Q: How can an antibody grip a site where greasy helical side chains lie beside loops full of charge? The target is a GCN5 family acetyltransferase from Enterobacterales.

Target sequence: MQIRPGHESDRPFLRTLYLHARKASWTWVTDPDWRLEDFDAATRDETLWVAEIEGHRAGFASVWDNDNFLHNLFVDPRWQGQGVGSALLAHVQRTFTSTGSLKCLVQNTRALAFYQHHGWHTEARGFSPEGEYWLMHYRLP

Starting antibody Fv: VH: QVQLQQSGADLVRPGASVKLSCTASGFTITNYYMHWVKQRPEQGLEWIGRIYLKEGSTKYAPKFQDKATLTADTSSNTAYLQLSSLTSEDTAVYYCGRISASSSWGQGTTLTVSS VL: DIVMTQSQKLMSTSVGDRVSITCKASQIIGLGVAWYQQKPGQSPKPLIYLLDLRKTGVPDRFTGSGSGTDFTLTINNVQSDDLADYFCLQILEDPLTFGAGTKLELK

Structure prediction before any mutation:
């Protein structure tokens, strides 16, 4: 498995993954009007990291580097259980220059447990169109 | 309700131009890719192109690059397909629509090019 | 351009049967396939999006599956209302491209 920088040639696939992964796993969001074009807005001016397994794109992360903010982390459901999420997260954590942050939807209890297992902890609560979220921090070792 | 209402059937002469319309209700067209598709009997469905006003972009299939022009009017929530230098090969049904999980297509506009 | 091939132009079936309509892409497209239904005089109706996501209101007897380049629309317990043309569409890369269609008719 390799983690590499994202390229423009990845964007067609990443648009499909961003929509498919949210639709498949964020079941508490009722009747969302999610579009392929949402990916471009959601990742504008962010750094993309792509996970590959045997030449297949298996997941991605997007980071707002200026704030050490992990904005998106999604794994293709067909590659789940193979450490893709952990590899992406570890890579992103190594890029942080100070305390990292992310927002994790409160209802996404699996993701919350995942981030806590990897050294993230909850700091505050907020609201988004997709629901209430935890603001989480990762302090550099 | 998301709906797309297309302009009525049109009969035009070869060499002319035509502008087909597609008016949306229940959503704002500036926030979506608006696609156009051509359908002829026995030739199937062909993608013409898309317009996305939020980012000011249009894309065309190479076959339609010199045939079609996509525009839109945000005040009337209407997308347009202009076809130029019409020939009998342009006789078809033309659909506008969104291509997504919540896909909707208009009812189609029949264009007949005949001398 | 990515070519989408539906090798069967016509399939005959009976009410209650299970039917599999196939589509092959000329290159790997992964999740980037959709399925549409069209009846005479009507616009195409979406069924399946991004491989296997069923559009709201489509009966669960319609399922999408496949991987890489090989994709299948399966109709379980075929009803008379399912007699139509079925098209695959790739939405991964421009230009978007359709299969030529498979007509489903009664034996």

A: It has to cover nonpolar surface while leaving charges with water or a partner. Every verdict on binding here, like every structure, comes from computation rather than experiment. Numbering is sequential along each chain; antibody residues are marked heavy or light, and unmarked ones belong to the target. Each step is compared with the reference, the best design so far.

Q: Heavy R98, in CDR-H3, only grazes D33. Does R98→H tend to improve or spoil binding?

A: It seems to do neither in the predictions, so arginine stays. Histidine makes no lasting contact, and there is probably little to lose in this pose.

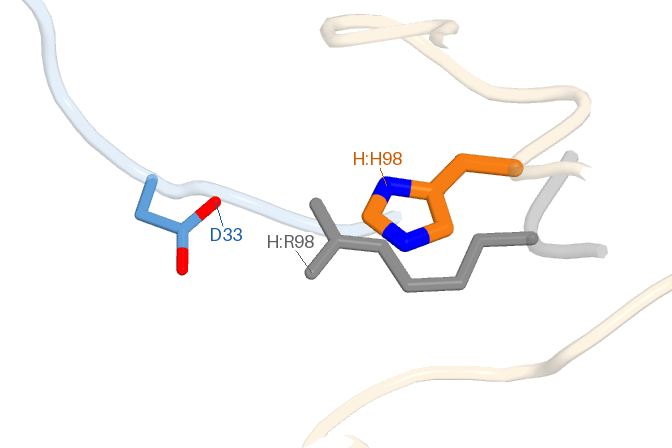
Heavy R98→H near target D33, with the old side chain gray, the new one orange and the target's residues blue. Dashes in these pictures mark polar contacts in a single prediction; the text goes by what most predictions agree on, which may be fewer bonds.

Q: Light L50, in CDR-L2, rests against helical T16, L19 and H20. Where does L50→G land relative to the reference?

A: Far below it, with no reliable pose predicted. Removing the side chain probably leaves a gap against the helix and loosens the loop.

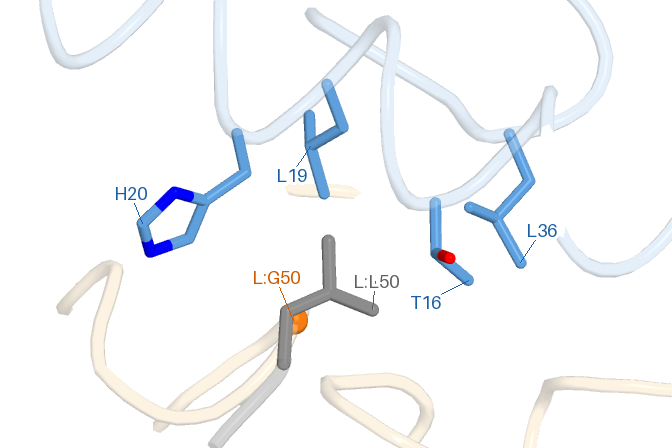
Light L50→G with target T16, L19, H20 and L36.

Q: Heavy Y33, in CDR-H1, touches E37 and makes a backbone hydrogen bond to it; heavy S102, in CDR-H3, brushes D33. Give me a call on heavy Y33→W/S102→Y: keep, cut or indifferent?

A: Cut; predicted binding worsens sharply, and no convincing complex forms. Either larger side chain might crowd the interface.

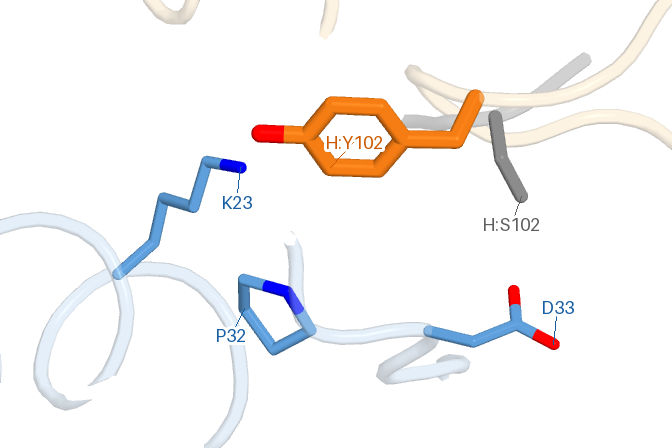
Heavy S102→Y, overlaid on the reference pose, with target K23, P32 and D33.

Q: Light L50 covers the helix, and light D52 hydrogen-bonds to H20. Does light L50→S/D52→H help or hurt?

A: It is predicted to hurt badly, leaving the placement uncertain. Lost nonpolar cover, a lost hydrogen bond or both could be responsible.

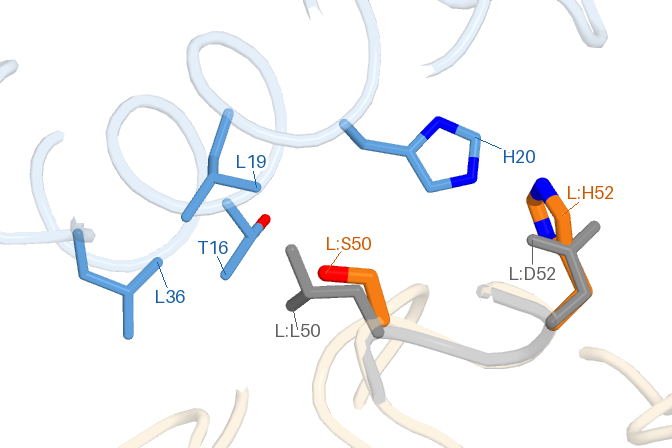
Light L50→S/D52→H, overlaid on the reference pose, with target T16, L19, H20 and L36.

Q: Heavy S102 hardly reaches D33, and light K55, in CDR-L2, has no regular partner. Where does heavy S102→R/light K55→H land?

A: Above the reference in the predictions, so both changes carry forward. Heavy R102 lies against D31 and D33, forming a salt bridge with D31, and light L31 gains F13. Light H55 stays unengaged, so a positive charge reaching the acidic loop is the likelier cause, though the pair cannot prove it.

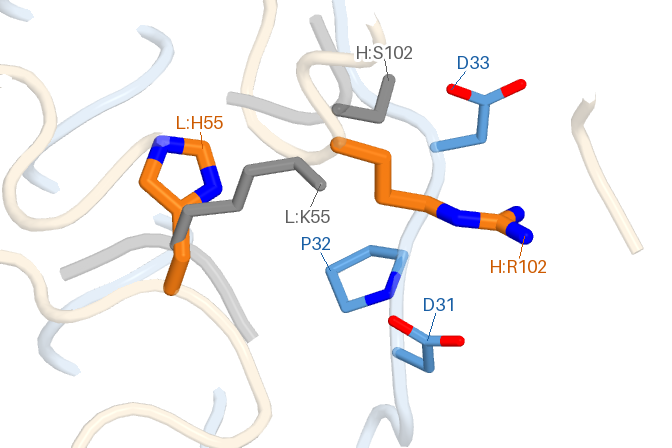
Heavy S102→R/light K55→H with target D31, P32 and D33.

Q: Heavy R98 now forms a salt bridge with D33, while light L50 adds a backbone hydrogen bond to H20 to its packing. Keep or cut heavy R98→Y/light L50→Y?

A: Cut; modelled binding is far worse, without a trustworthy pose. One tyrosine gives up a charge pair, and the other may be too bulky against the helix.

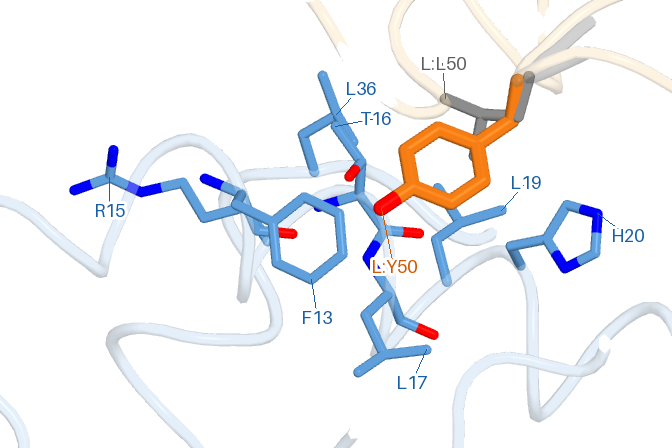
Light L50→Y, overlaid on the reference pose, with target residues including T16, L19, H20 and L36.

Q: Heavy E55, in CDR-H2, makes no stable contact, and heavy R102 pairs with D31. Does heavy E55→G/R102→S improve or spoil binding?

A: It tends to spoil predicted binding. The glycine engages nothing, while the serine merely skims P32 and D33. That supports a role for the salt bridge, although glycine could also affect its own loop.

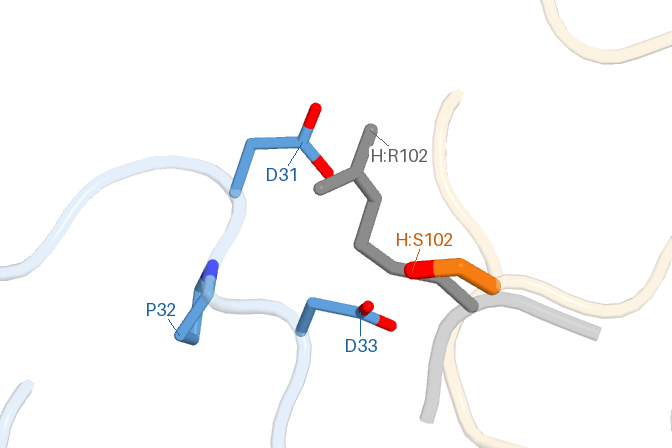
Heavy R102→S with target D31, P32 and D33.

Q: Heavy R102 meets D31 and D33; light L53, in CDR-L2, leans on H20 and K23. Where does heavy R102→F/light L53→M rank?

A: Far below the reference, with no dependable computed pose. Phenylalanine cannot form a salt bridge, and flexible methionine may fit the helix less well.

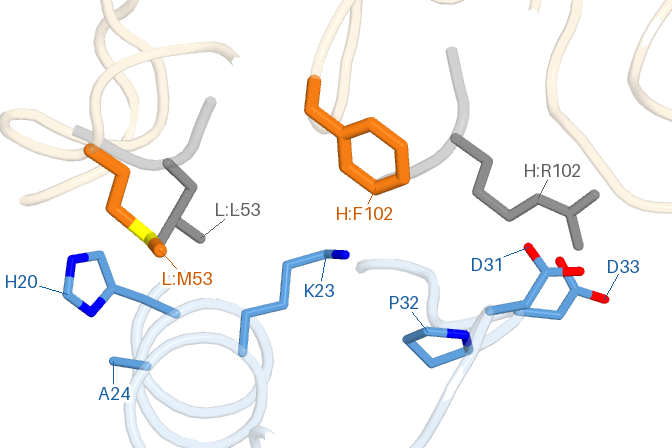
Heavy R102→F/light L53→M with target residues including H20, K23, D31 and D33.

Q: In CDR-L3, light L92 sits against P12, which light E93 scarcely reaches. What is the call on light L92→T/E93→F?

A: Keep; predicted binding improves, making this the reference. Light T92 retains P12, and light F93 covers P12 and F13. Light L50 and light I91 gain L36, while light L31 loses F13. An aromatic ring plausibly suits this nonpolar patch better than a carboxylate, but neither change is tested alone.

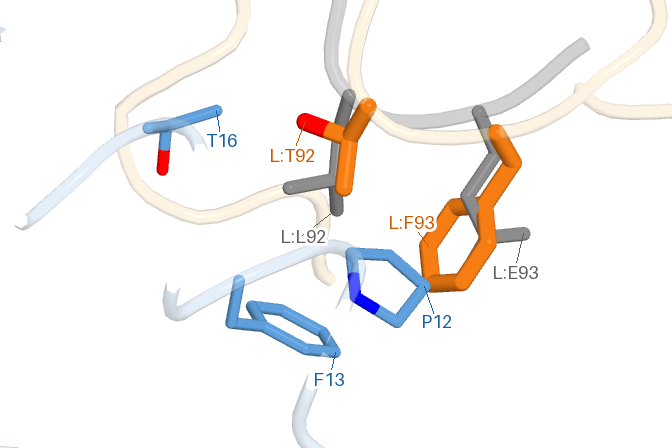
Light L92→T/E93→F with target P12, F13 and T16.

Q: Light L50 now touches T16, L19, H20 and L36. Does L50→K help or hurt?

A: It hurts predicted binding severely, and no clear pose emerges. Burying a charge beside two target leucines is probably costly.

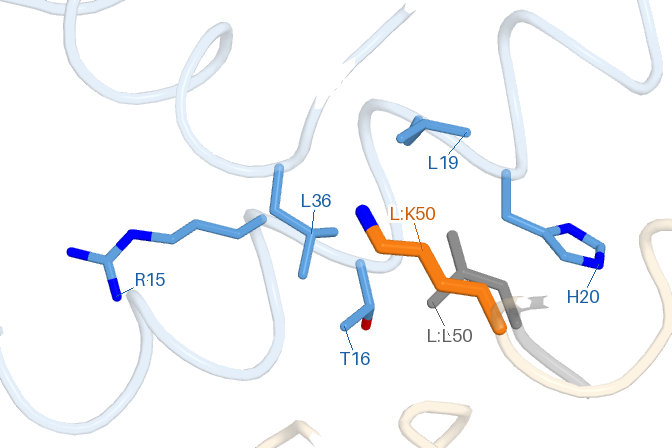
Light L50→K, overlaid on the reference pose, with target R15, T16, L19, H20 and L36.

Q: Heavy A101, in CDR-H3, shares a backbone-to-backbone hydrogen bond with W34. Where does A101→L land?

A: Above the reference in the predictions, and it becomes the new one. Leucine nestles against L19, K23 and W34, though the hydrogen bond no longer appears. It likely fills space between helix and loop that alanine cannot reach.

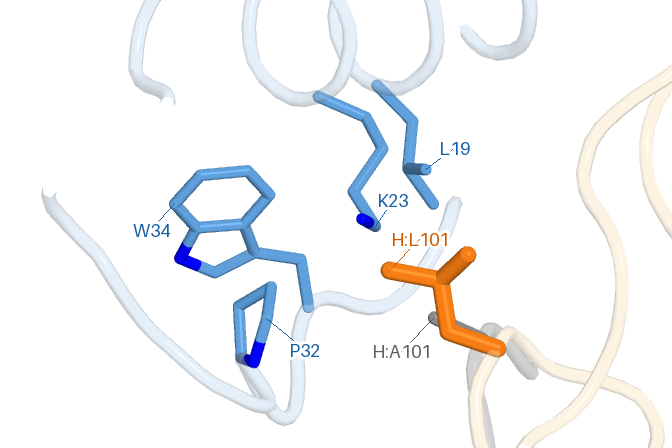
Heavy A101→L with target L19, K23, P32 and W34.

Q: Light L31, in CDR-L1, contacts T16, L17, H20 and R78, while light L50 spans the helix and L36. Keep or cut light L31→K/L50→I?

A: Cut; computed binding drops steeply, with no settled placement. Lysine may repel R78, and isoleucine's branch near the backbone may fit poorly.

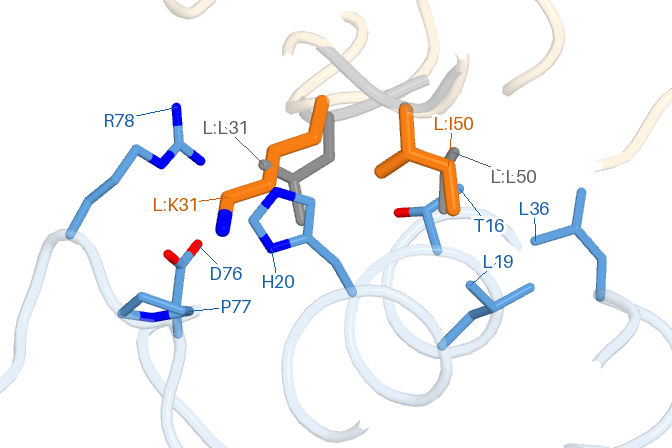
Light L31→K/L50→I, overlaid on the reference pose, with target residues including T16, H20, L36 and R78.

Q: Heavy L101 lies against L19, K23 and W34. Does L101→F improve or spoil binding?

A: It tends to spoil it in the model. The ring retains those partners and adds P32, but light L50 loses L36. The extra bulk may disturb neighbouring packing, so touching more residues need not mean fitting better.

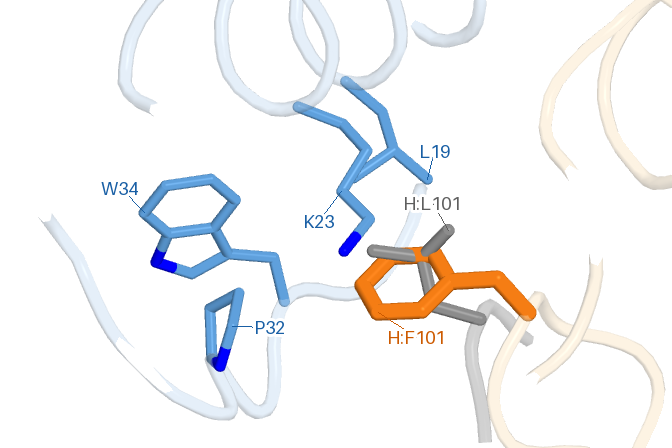
Heavy L101→F with target L19, K23, P32 and W34.

Q: Light L31 touches the helix and R78; light I91, in CDR-L3, touches L36. Where does light L31→G/I91→L rank?

A: Far below the reference, with no credible pose predicted. Glycine removes a well-connected side chain, a likely cost, though the altered branching beside L36 could also matter.

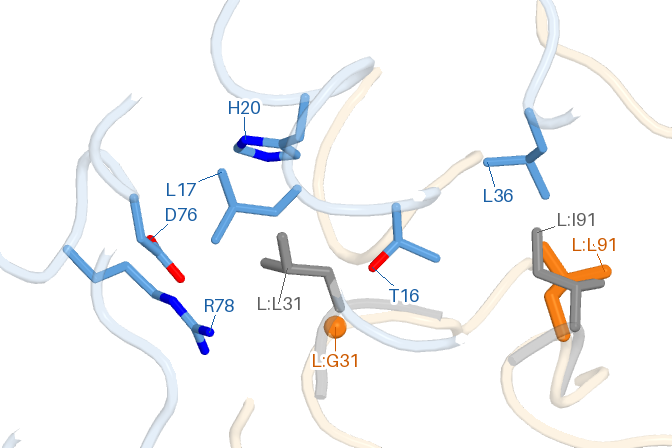
Light L31→G/I91→L, overlaid on the reference pose, with target residues including L17, H20, L36 and R78.

Q: With heavy L101 still against L19, K23 and W34, what is the call on L101→K?

A: Cut; predicted binding is much worse, and the pose is unresolved. Lysine would bring charge into a largely nonpolar spot, beside the like charge of K23.

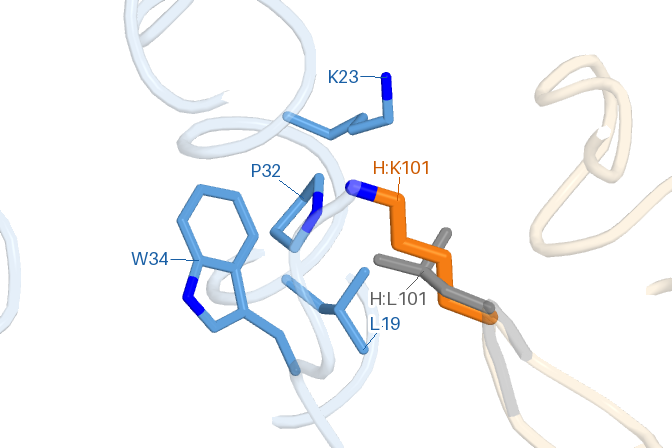
Heavy L101→K, overlaid on the reference pose, with target L19, K23, P32 and W34.

Q: Light L50 covers the helix and L36, and neighbouring light L51 rests on R78. Does light L50→Q/L51→D help or hurt?

A: It is predicted to hurt greatly, yielding no reliable complex. Aspartate could in principle pair with R78, but making both leucines polar probably sacrifices too much packing.

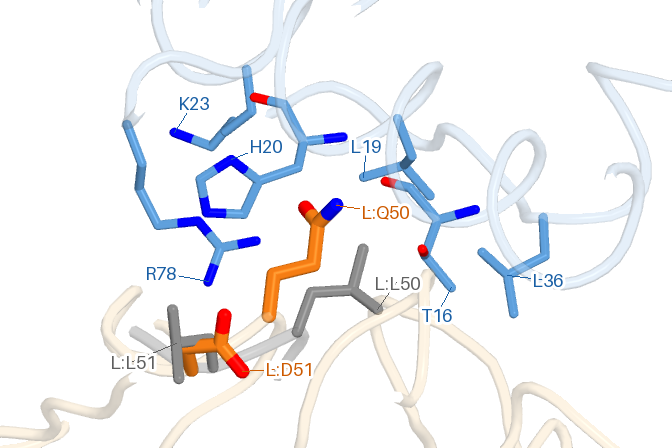
Light L50→Q/L51→D, overlaid on the reference pose, with target residues including L19, H20, L36 and R78.

Q: Light L53 meets H20 and K23, while light D94, in CDR-L3, has no consistent contact. Where does light L53→I/D94→A land?

A: Far below the reference, without a dependable predicted pose. The contacts do not readily explain so large a loss; branching or an indirect effect on loop shape may be involved.

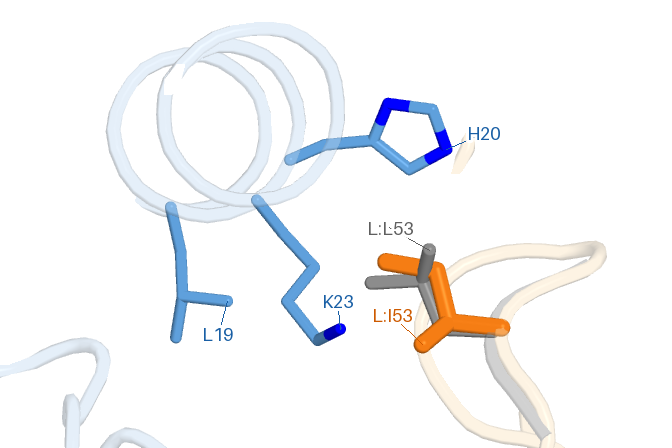
Light L53→I, overlaid on the reference pose, with target L19, H20 and K23.

Q: Which design comes out best overall?

A: The one carrying heavy A101→L/S102→R and light K55→H/L92→T/E93→F. Its predicted binding is far better than the start's, and its interface is modelled with confidence.

Final design: VH: QVQLQQSGADLVRPGASVKLSCTASGFTITNYYMHWVKQRPEQGLEWIGRIYLKEGSTKYAPKFQDKATLTADTSSNTAYLQLSSLTSEDTAVYYCGRISLRSSWGQGTTLTVSS VL: DIVMTQSQKLMSTSVGDRVSITCKASQIIGLGVAWYQQKPGQSPKPLIYLLDLRHTGVPDRFTGSGSGTDFTLTINNVQSDDLADYFCLQITFDPLTFGAGTKLELK

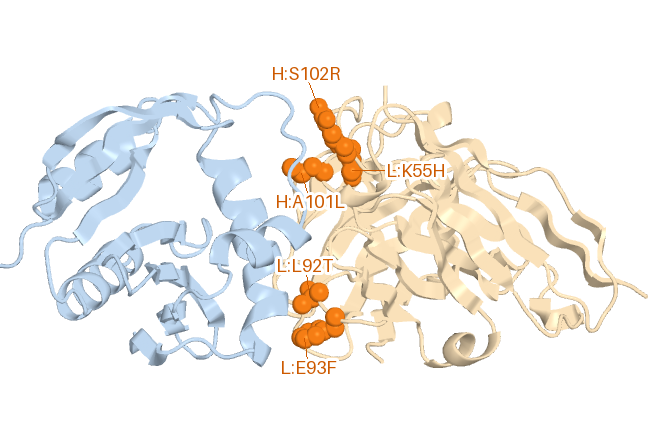
The whole final complex, with the target pale blue, the binder pale orange and side chains that differ from the start as orange spheres.

Q: What does this target want from a binder?

A: The predictions favor nonpolar cover on the helix around T16, L19 and H20, supplied by light L31, light Y49, light L50 and light L53, with light D52 hydrogen-bonding to H20. Between L19, K23 and W34, heavy L101 does better than alanine, phenylalanine or lysine. Light I91 covers L36, and an aromatic light F93 over P12 and F13 is favored in company with light T92.

At the acidic loop, they favor positive charge: in the final model, heavy R102 pairs with D31 and D33, and heavy R98 with D33. Heavy N31 and heavy Y32 add hydrogen bonds to R35 and D33 respectively, while heavy Y33 lies against E37.

They argue against glycine or lysine in place of light L50, extra bulk or positive charge at heavy L101, and giving up heavy R102. Even conservative swaps among the light chain's packing residues deserve caution, though that evidence comes only from paired changes.